# Shaping a nanobody against ClpS

The target is ClpS, the ATP-dependent Clp protease adapter protein of Corynebacterium efficiens.

Target sequence: MCSSPSAPTAEPDVEMDVHTVSSENLPWLCIVWDDPVNLMSYVTYVFQTVLGYSRKRANELMMQVHTEGKAVVSSGEKDKVEGDVKKLHVAGLWATMQQAG

Starting nanobody sequence: QVQLQESGGGLVQPGSSLRLSCAASGFTFSNYFMHWVRQAPGKGPEWVSSIAPRGRVTNYATSVKGRFSISRDNPSKTLYLQMNSLRPEDSAVYYCAAESPYALYPYSGDYDYRGQGTQVTVSS

Computed backbone of the complex, before any changes:
Amino acid sequence: MCSSPSAPTAEPDVEMDVHTVSSENLPWLCIVWDDPVNLMSYVTYVFQTVLGYSRKRANELMMQVHTEGKAVVSSGEKDKVEGDVKKLHVAGLWATMQQAG
Amino acid sequence: QVQLQESGGGLVQPGSSLRLSCAASGFTFSNYFMHWVRQAPGKGPEWVSSIAPRGRVTNYATSVKGRFSISRDNPSKTLYLQMNSLRPEDSAVYYCAAESPYALYPYSGDYDYRGQGTQVTVSS
């Protein structure tokens, strides 16, 4: 495993249900990174429209990106998270994925 | 023509410190994850440390955590590695590497750009 900058961050309250995935496999994490271009309100909008969050939750995740430099914004099976990362890229956000653990 | 040029290596005694630099050109440095990777003779590459594009998030291999400190200066397009309390097992060629924030798996070792390296030798 080599997902270096995203791995050490303790799981914040933004996690998906990482404890309900198969007992033999840890879930994948979608991580959004603070970027110099996108406005905070646009990031909130993207979290709502792309990931389906309420405005309140999307804003909390956006604030985590802003204040901590990154946030875990979704988790789950590899294919689901890969789809989320790709959608966030289309929206112009900096996003990566890694397996938890 | 992307260039990553490492410097600051040398021969030092155990317990010494060194500061490596990596000068970048030919790409938008401030948009890239930057990494230090080292390779000792006869061994595969070993990831050492990473720093996110804006410098706010860093990560370290367990073997160097607490002794090494990664930093970057985006205006000067320079990446740094402060190496303290050096040990003989830290001896290696140290490379800087760059990775796009749009890469799906940015820490898989499939870096977009890599320098030629600088030799660090720690000898008692």

## The site

The nanobody has 124 residues, numbered sequentially rather than by an antibody scheme. Its CDR1 and CDR2 loops rest against target W33 and W94, and two CDR2 arginines pair with target D34. CDR3 also meets target W94 and reaches a helix (E82 to H89) and a strand (T96 and M97).

All structures and outcomes here are computed predictions, and no binding has been measured. Each variant is made from, and compared with, the best design so far, called the current lead.

## P to I at position 106, Y to G at position 107

For this variant, we'd expect binding to be much stronger than the starting design's. Binder I106 lies against target T96, as the proline did, while G107 gives up a marginal contact with target W33. The pose shifts: binder Y102 gains a backbone hydrogen bond to target H89, and binder R54 loses its packing against target D34 and D35. A freer backbone may let CDR3 settle better, though neither mutation can be credited alone. Both carry forward.

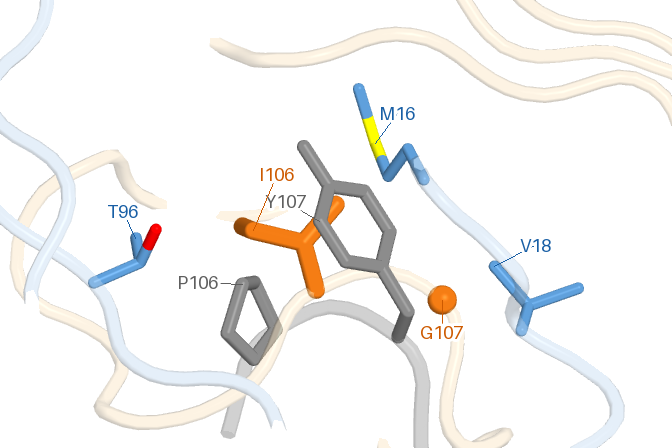
P to I at 106 and Y to G at 107, overlaid in the new pose, with old side chains gray, new ones orange, and target M16, V18 and T96 blue. These views use one predicted model apiece and draw its polar contacts as dashes; the text counts only contacts that most of the models share.

## F to V at position 33, P to N at position 101

This variant's predicted grip is far looser, and the lead stays. In the lead, binder F33 meets target W33 and binder P101 meets target W94. A smaller valine and a polar asparagine probably cover those tryptophans poorly, but the variant cannot be placed reliably enough to tell.

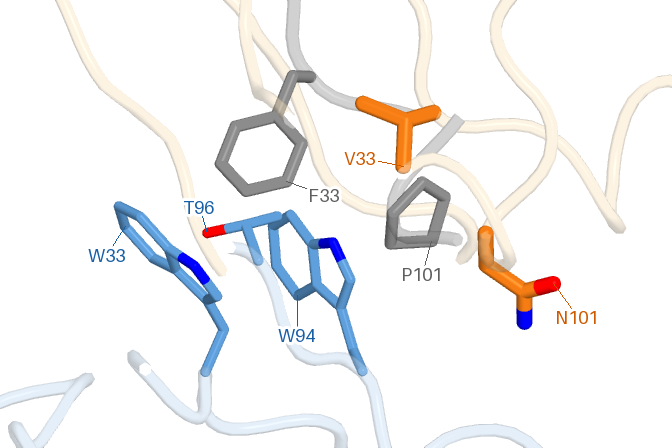
F to V at 33 and P to N at 101, with target W33, W94 and T96.

## A to P at position 52

Once proline is introduced, the modelled interaction weakens, so alanine stays. Position 52 still touches target W33, but the binder shifts. Its V57 loses target W33 and G69, while its R56 picks up G69. The rigid proline may change how CDR2 sits.

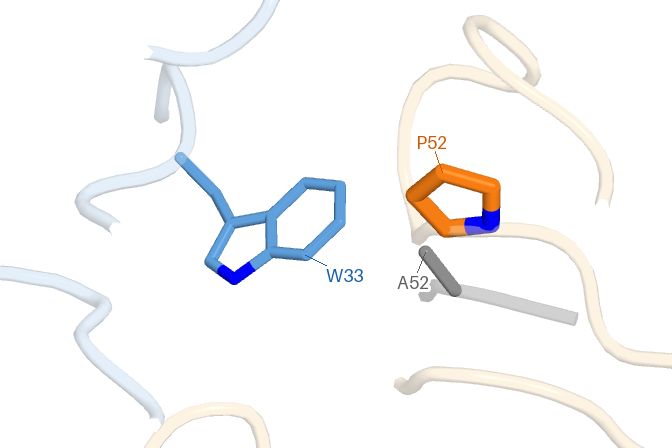
A to P at 52, beside target W33.

## Y to H at position 102, A to L at position 103

With these mutations, the computed complex seems much more loosely bound, and both are dropped. The variant has no dependable pose. Histidine may not reproduce the tyrosine's fit against target H89 and W94, or leucine may crowd a spot where alanine only grazes target H89, A95 and T96.

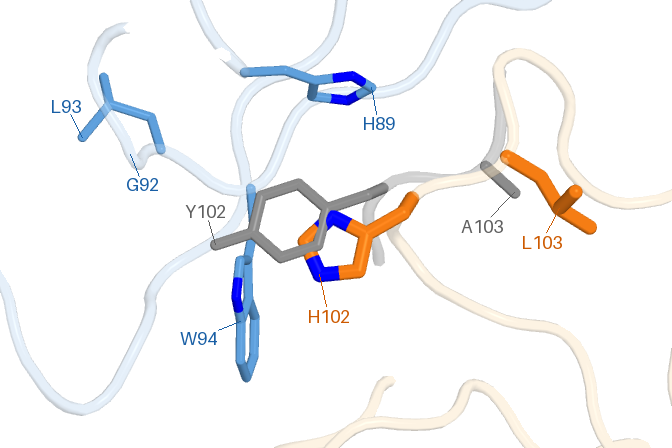
Y to H at 102 and A to L at 103, with target H89, G92, L93 and W94.

## A to S at position 52, Y to E at position 105

Relative to the current lead, this pair leaves the predicted association about the same and is not kept. Binder S52, small like alanine, still meets target W33. Binder E105 holds target W28 but loses M97. Binder R54 regains packing against target D34 while losing its hydrogen bond to the D35 backbone.

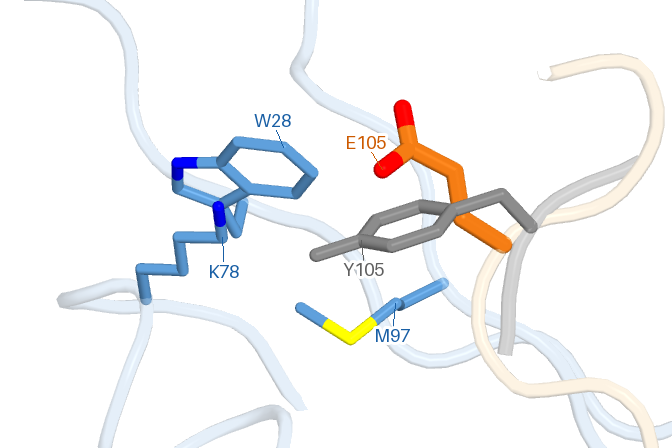
Y to E at 105, with target W28, K78 and M97.

## L to F at position 104, Y to A at position 105

In this variant, the predicted bond with the target is far weaker than in the lead, which stands. Binder L104 normally nestles among target E82, V85, K86 and M97, while binder Y105 covers target W28 and M97. Alanine may be too short to replace the tyrosine, but without a reliable pose the cause remains open.

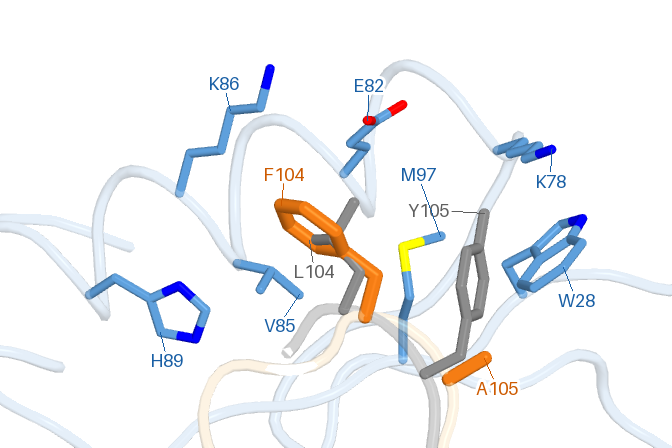
L to F at 104 and Y to A at 105, with target W28, E82, V85, K86 and M97.

## Y to E at position 105, G to Y at position 107

Here we'd expect much weaker binding, and the lead is unchanged. No convincing arrangement of the complex emerges. Binder G107 has no lasting target contact, and E105 was tolerated alongside S52, so this loop may struggle to accommodate the returning tyrosine.

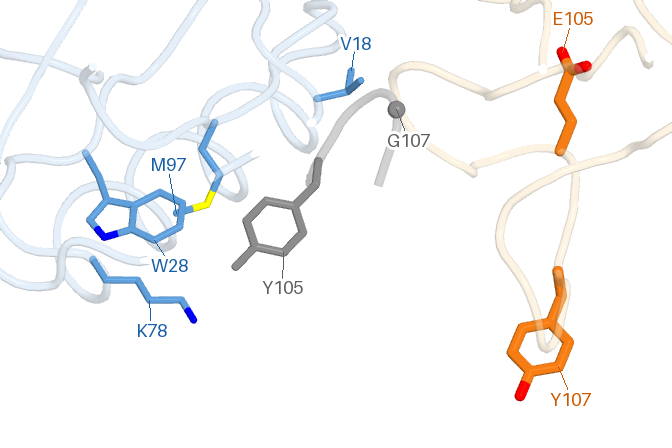
Y to E at 105 and G to Y at 107, overlaid on the earlier pose with target V18, W28, K78 and M97.

## R to Q at position 56, P to V at position 101

The modelled grip is far looser than before, and neither mutation is kept. Binder R56 forms a salt bridge with target D34 and hydrogen bonds to the backbone of target H66 and T67, whereas the shorter, neutral glutamine only rests on target G69. Binder V101 still meets target W94. Elsewhere, binder N31 loses that tryptophan and binder Y102 loses its hydrogen bond to target H89, although binder R54 regains some packing. The missing arginine network is a plausible cause, but valine may contribute.

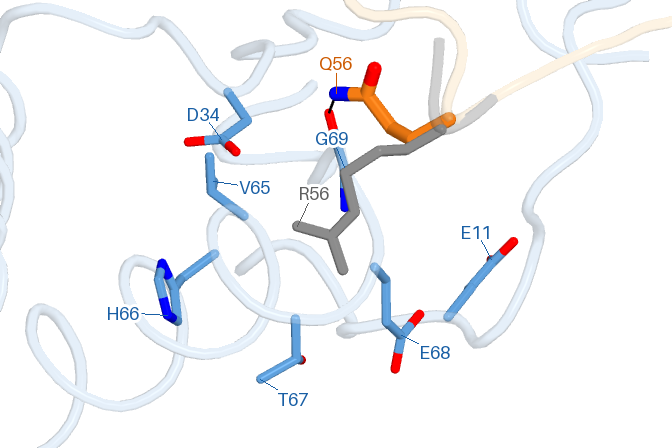
R to Q at 56, with target D34, H66, T67 and G69.

## N to R at position 59, L to E at position 104

Once these mutations are in, the predicted interaction weakens sharply and the pose becomes uncertain. Both are discarded. Binder N59 has no consistent target contact, so suspicion falls on position 104, where a negative charge would face target E82 and the nonpolar V85 and M97.

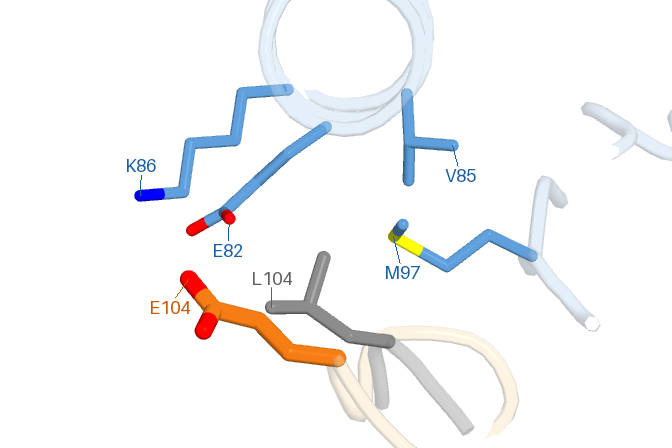
L to E at 104, overlaid on the earlier pose with target E82, V85, K86 and M97.

## E to T at position 99

With threonine here, the computed complex seems more tightly bound, and this variant becomes the lead. Neither residue holds a contact with the target, so the effect is probably indirect, perhaps through the shape of CDR3. Binder P101 gains a backbone-to-backbone hydrogen bond with target A95, and binder R54 again lies against target D34 and D35.

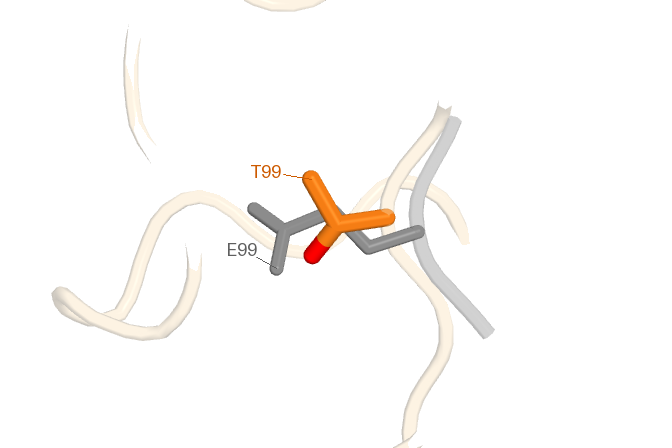
E to T at 99, with no target residue near enough to draw.

## Y to F at position 105, I to L at position 106

Relative to the new lead, these mutations leave the predicted association essentially unaltered and are not adopted. Binder F105 keeps target W28 and M97, suggesting that the hydroxyl is dispensable. Binder L106 keeps the isoleucine's contacts with target W33 and T96 but loses V18.

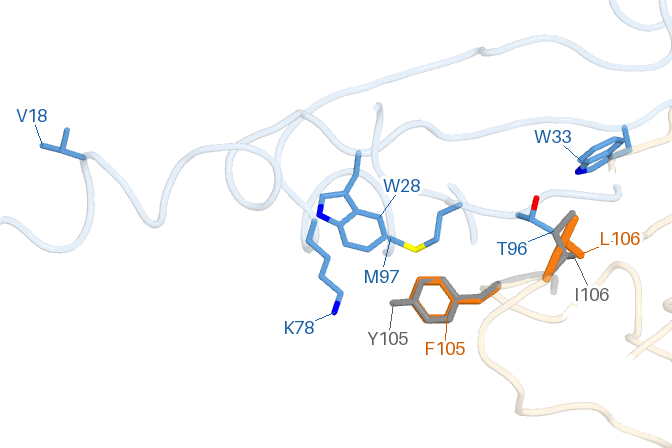
Y to F at 105 and I to L at 106, with target V18, W28, W33, T96 and M97.

## Y to E at position 105, G to Y at position 107, alongside T99

In this variant, the predicted bond is stronger than in the lead, and both mutations carry forward. Binder Y107 now reaches target Q98. Binder E105 keeps target W28 but loses M97, and the hydrogen bond from binder P101 to target A95 disappears. The same pair fared very badly with E99 in the binder, so a residue with no target contact of its own can decide how other mutations turn out.

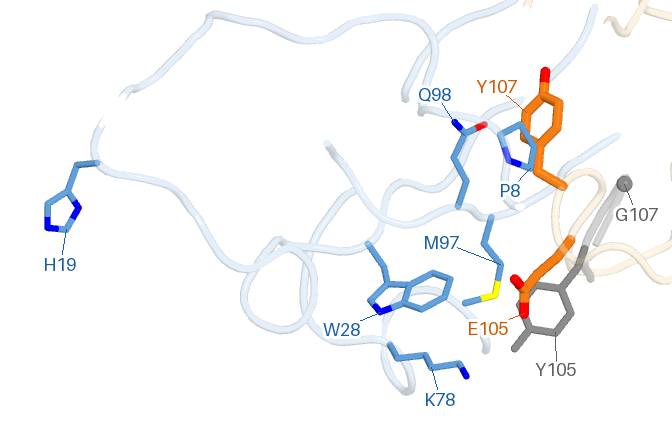
Y to E at 105 and G to Y at 107, with target W28, K78, M97 and Q98.

## Y to T at position 102

For this variant, we'd expect weaker binding, so tyrosine stays. Its ring lies against target H89 and W94, and the residue hydrogen bonds to both. Threonine only brushes H89, probably because it is too short to span the two.

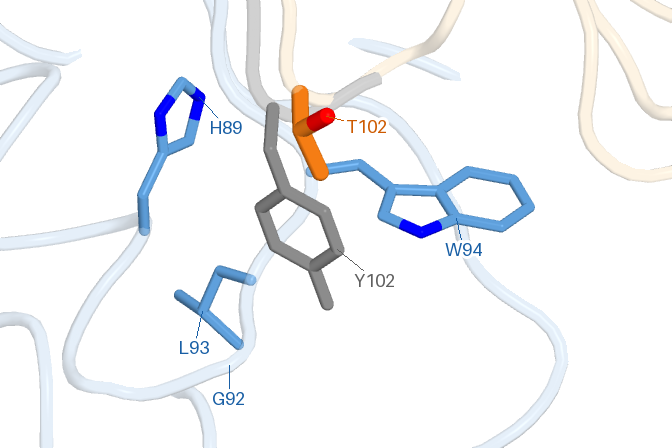
Y to T at 102, with target H89, G92, L93 and W94.

## L to Y at position 104

The predicted grip is about as tight as before, and leucine is retained. Tyrosine preserves the contacts with target E82, V85, K86 and M97, including the main-chain hydrogen bond to M97, and adds H89. An aromatic ring evidently can fit, so size alone is unlikely to explain the earlier result with binder F104.

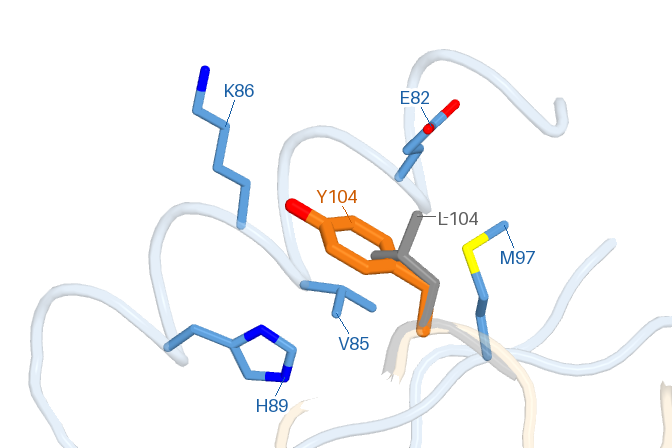
L to Y at 104, with target E82, V85, K86, H89 and M97.

## R to N at position 56, Y to T at position 102

Once both are introduced, the modelled interaction weakens greatly, and the lead stands. Binder N56 merely skims target D34 and G69, without the arginine's salt bridge or hydrogen bonds, and binder T102 hardly reaches target H89. The pose shifts, and binder F33 loses target T96. T102 alone costs less, which suggests that losing R56 adds its own penalty.

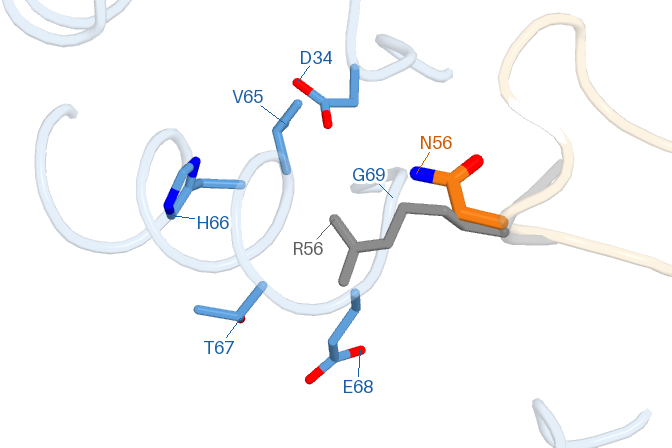
R to N at 56, with target D34, H66, T67 and G69.

## V to R at position 57, A to Q at position 103

With this pair, the computed complex seems far more loosely bound and has no trustworthy pose, so neither is kept. Binder V57 fits against target W33, G69 and K70, where arginine would put bulk and positive charge beside a lysine. Glutamine might also be too large for position 103.

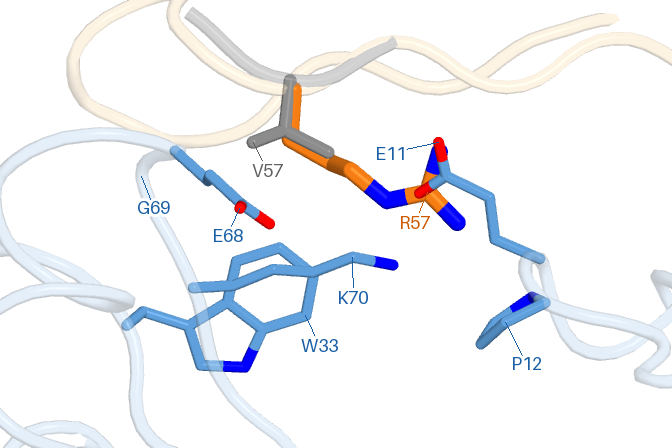
V to R at 57, overlaid on the earlier pose with target W33, G69 and K70.

## F to M at position 33, L to D at position 104

Relative to the lead, these mutations greatly weaken the predicted association and are dropped. The binder's placement is unresolved. Methionine removes a ring that meets target W33 and T96, while aspartate would bring a negative charge near target E82 and V85. Either could be responsible.

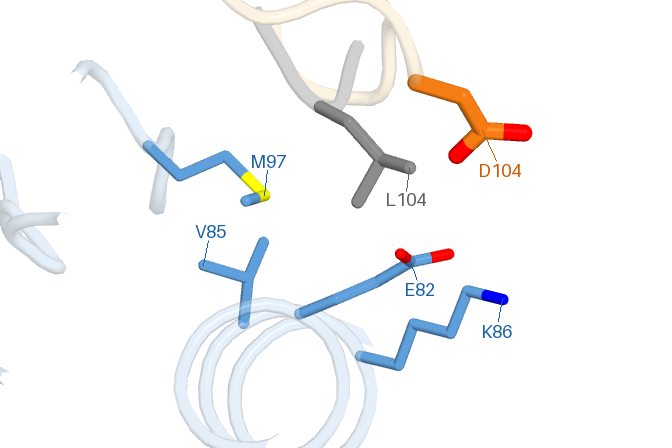
L to D at 104, overlaid on the earlier pose with target E82, V85, K86 and M97.

## Y to S at position 107

In this variant, the predicted bond is weaker than in the lead, so tyrosine remains. Serine loses the contact with target Q98, and a new contact between binder E105 and target M97 apparently does not compensate. In this version of the loop, the ring's reach seems useful.

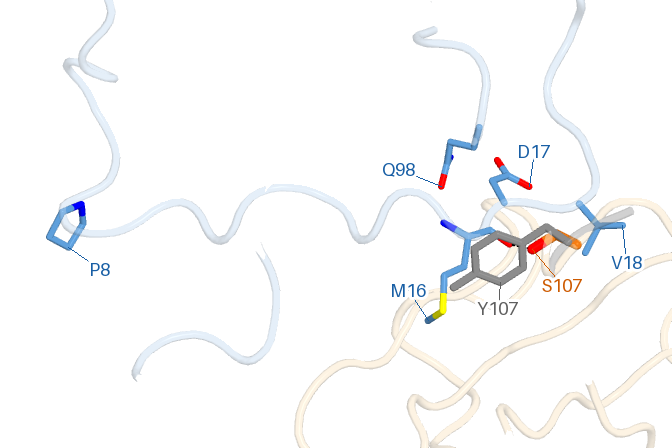
Y to S at 107, with target M16, V18 and Q98.

## F to W at position 33, L to H at position 104

We'd expect this variant to bind much more weakly, and it is set aside. With no settled pose, we can only infer why. Tryptophan may overfill the space beside target W33 and T96, or polar histidine may suit target V85 and M97 less well than leucine does.

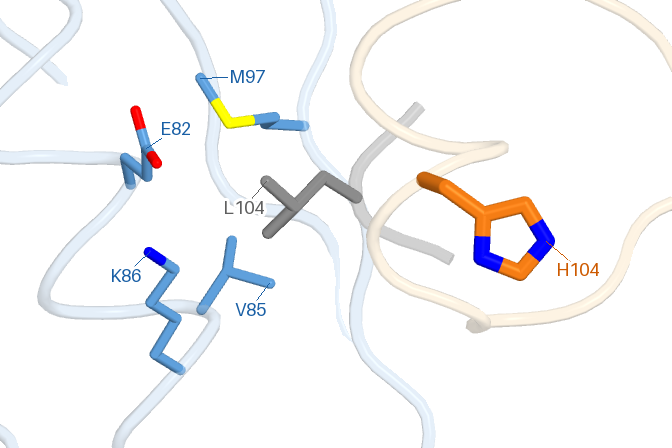
L to H at 104, overlaid on the earlier pose with target E82, V85, K86 and M97.

## The final design

The best design overall has this sequence: QVQLQESGGGLVQPGSSLRLSCAASGFTFSNYFMHWVRQAPGKGPEWVSSIAPRGRVTNYATSVKGRFSISRDNPSKTLYLQMNSLRPEDSAVYYCAATSPYALEIYSGDYDYRGQGTQVTVSS

It differs from the start by E to T at position 99, Y to E at position 105 and P to I at position 106, with position 107 back to tyrosine. Its interface is modelled with confidence, and its predicted binding is far stronger than the starting design's.

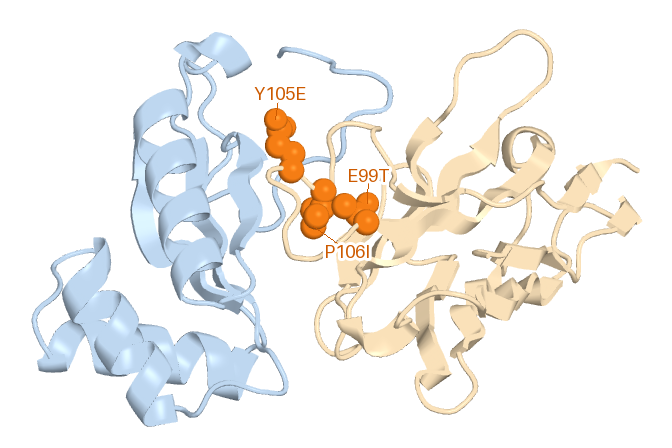
The final complex, with the target pale blue, the binder pale orange and side chains that differ from the start as orange spheres.

## What ClpS wants from a binder

The predictions favor arginine at binder position 56, reaching target D34 and the H66 and T67 backbone, and tyrosine at 102, spanning target H89 and W94. Position 104 takes leucine or tyrosine against target V85 and M97. Around target W33, they favor keeping binder F33, V57 and a small residue at 52, although 33 and 57 were changed only in pairs. Isoleucine or leucine suits 106 beside target T96. Threonine is favored at 99, and with it in place, so is tyrosine at 107 against target Q98.

The predictions disfavor proline at binder position 52, threonine at 102 and serine at 107. On the less certain evidence of paired mutations, they also argue against acidic residues or histidine at 104, larger side chains at 103, and shorter, neutral replacements for binder R56.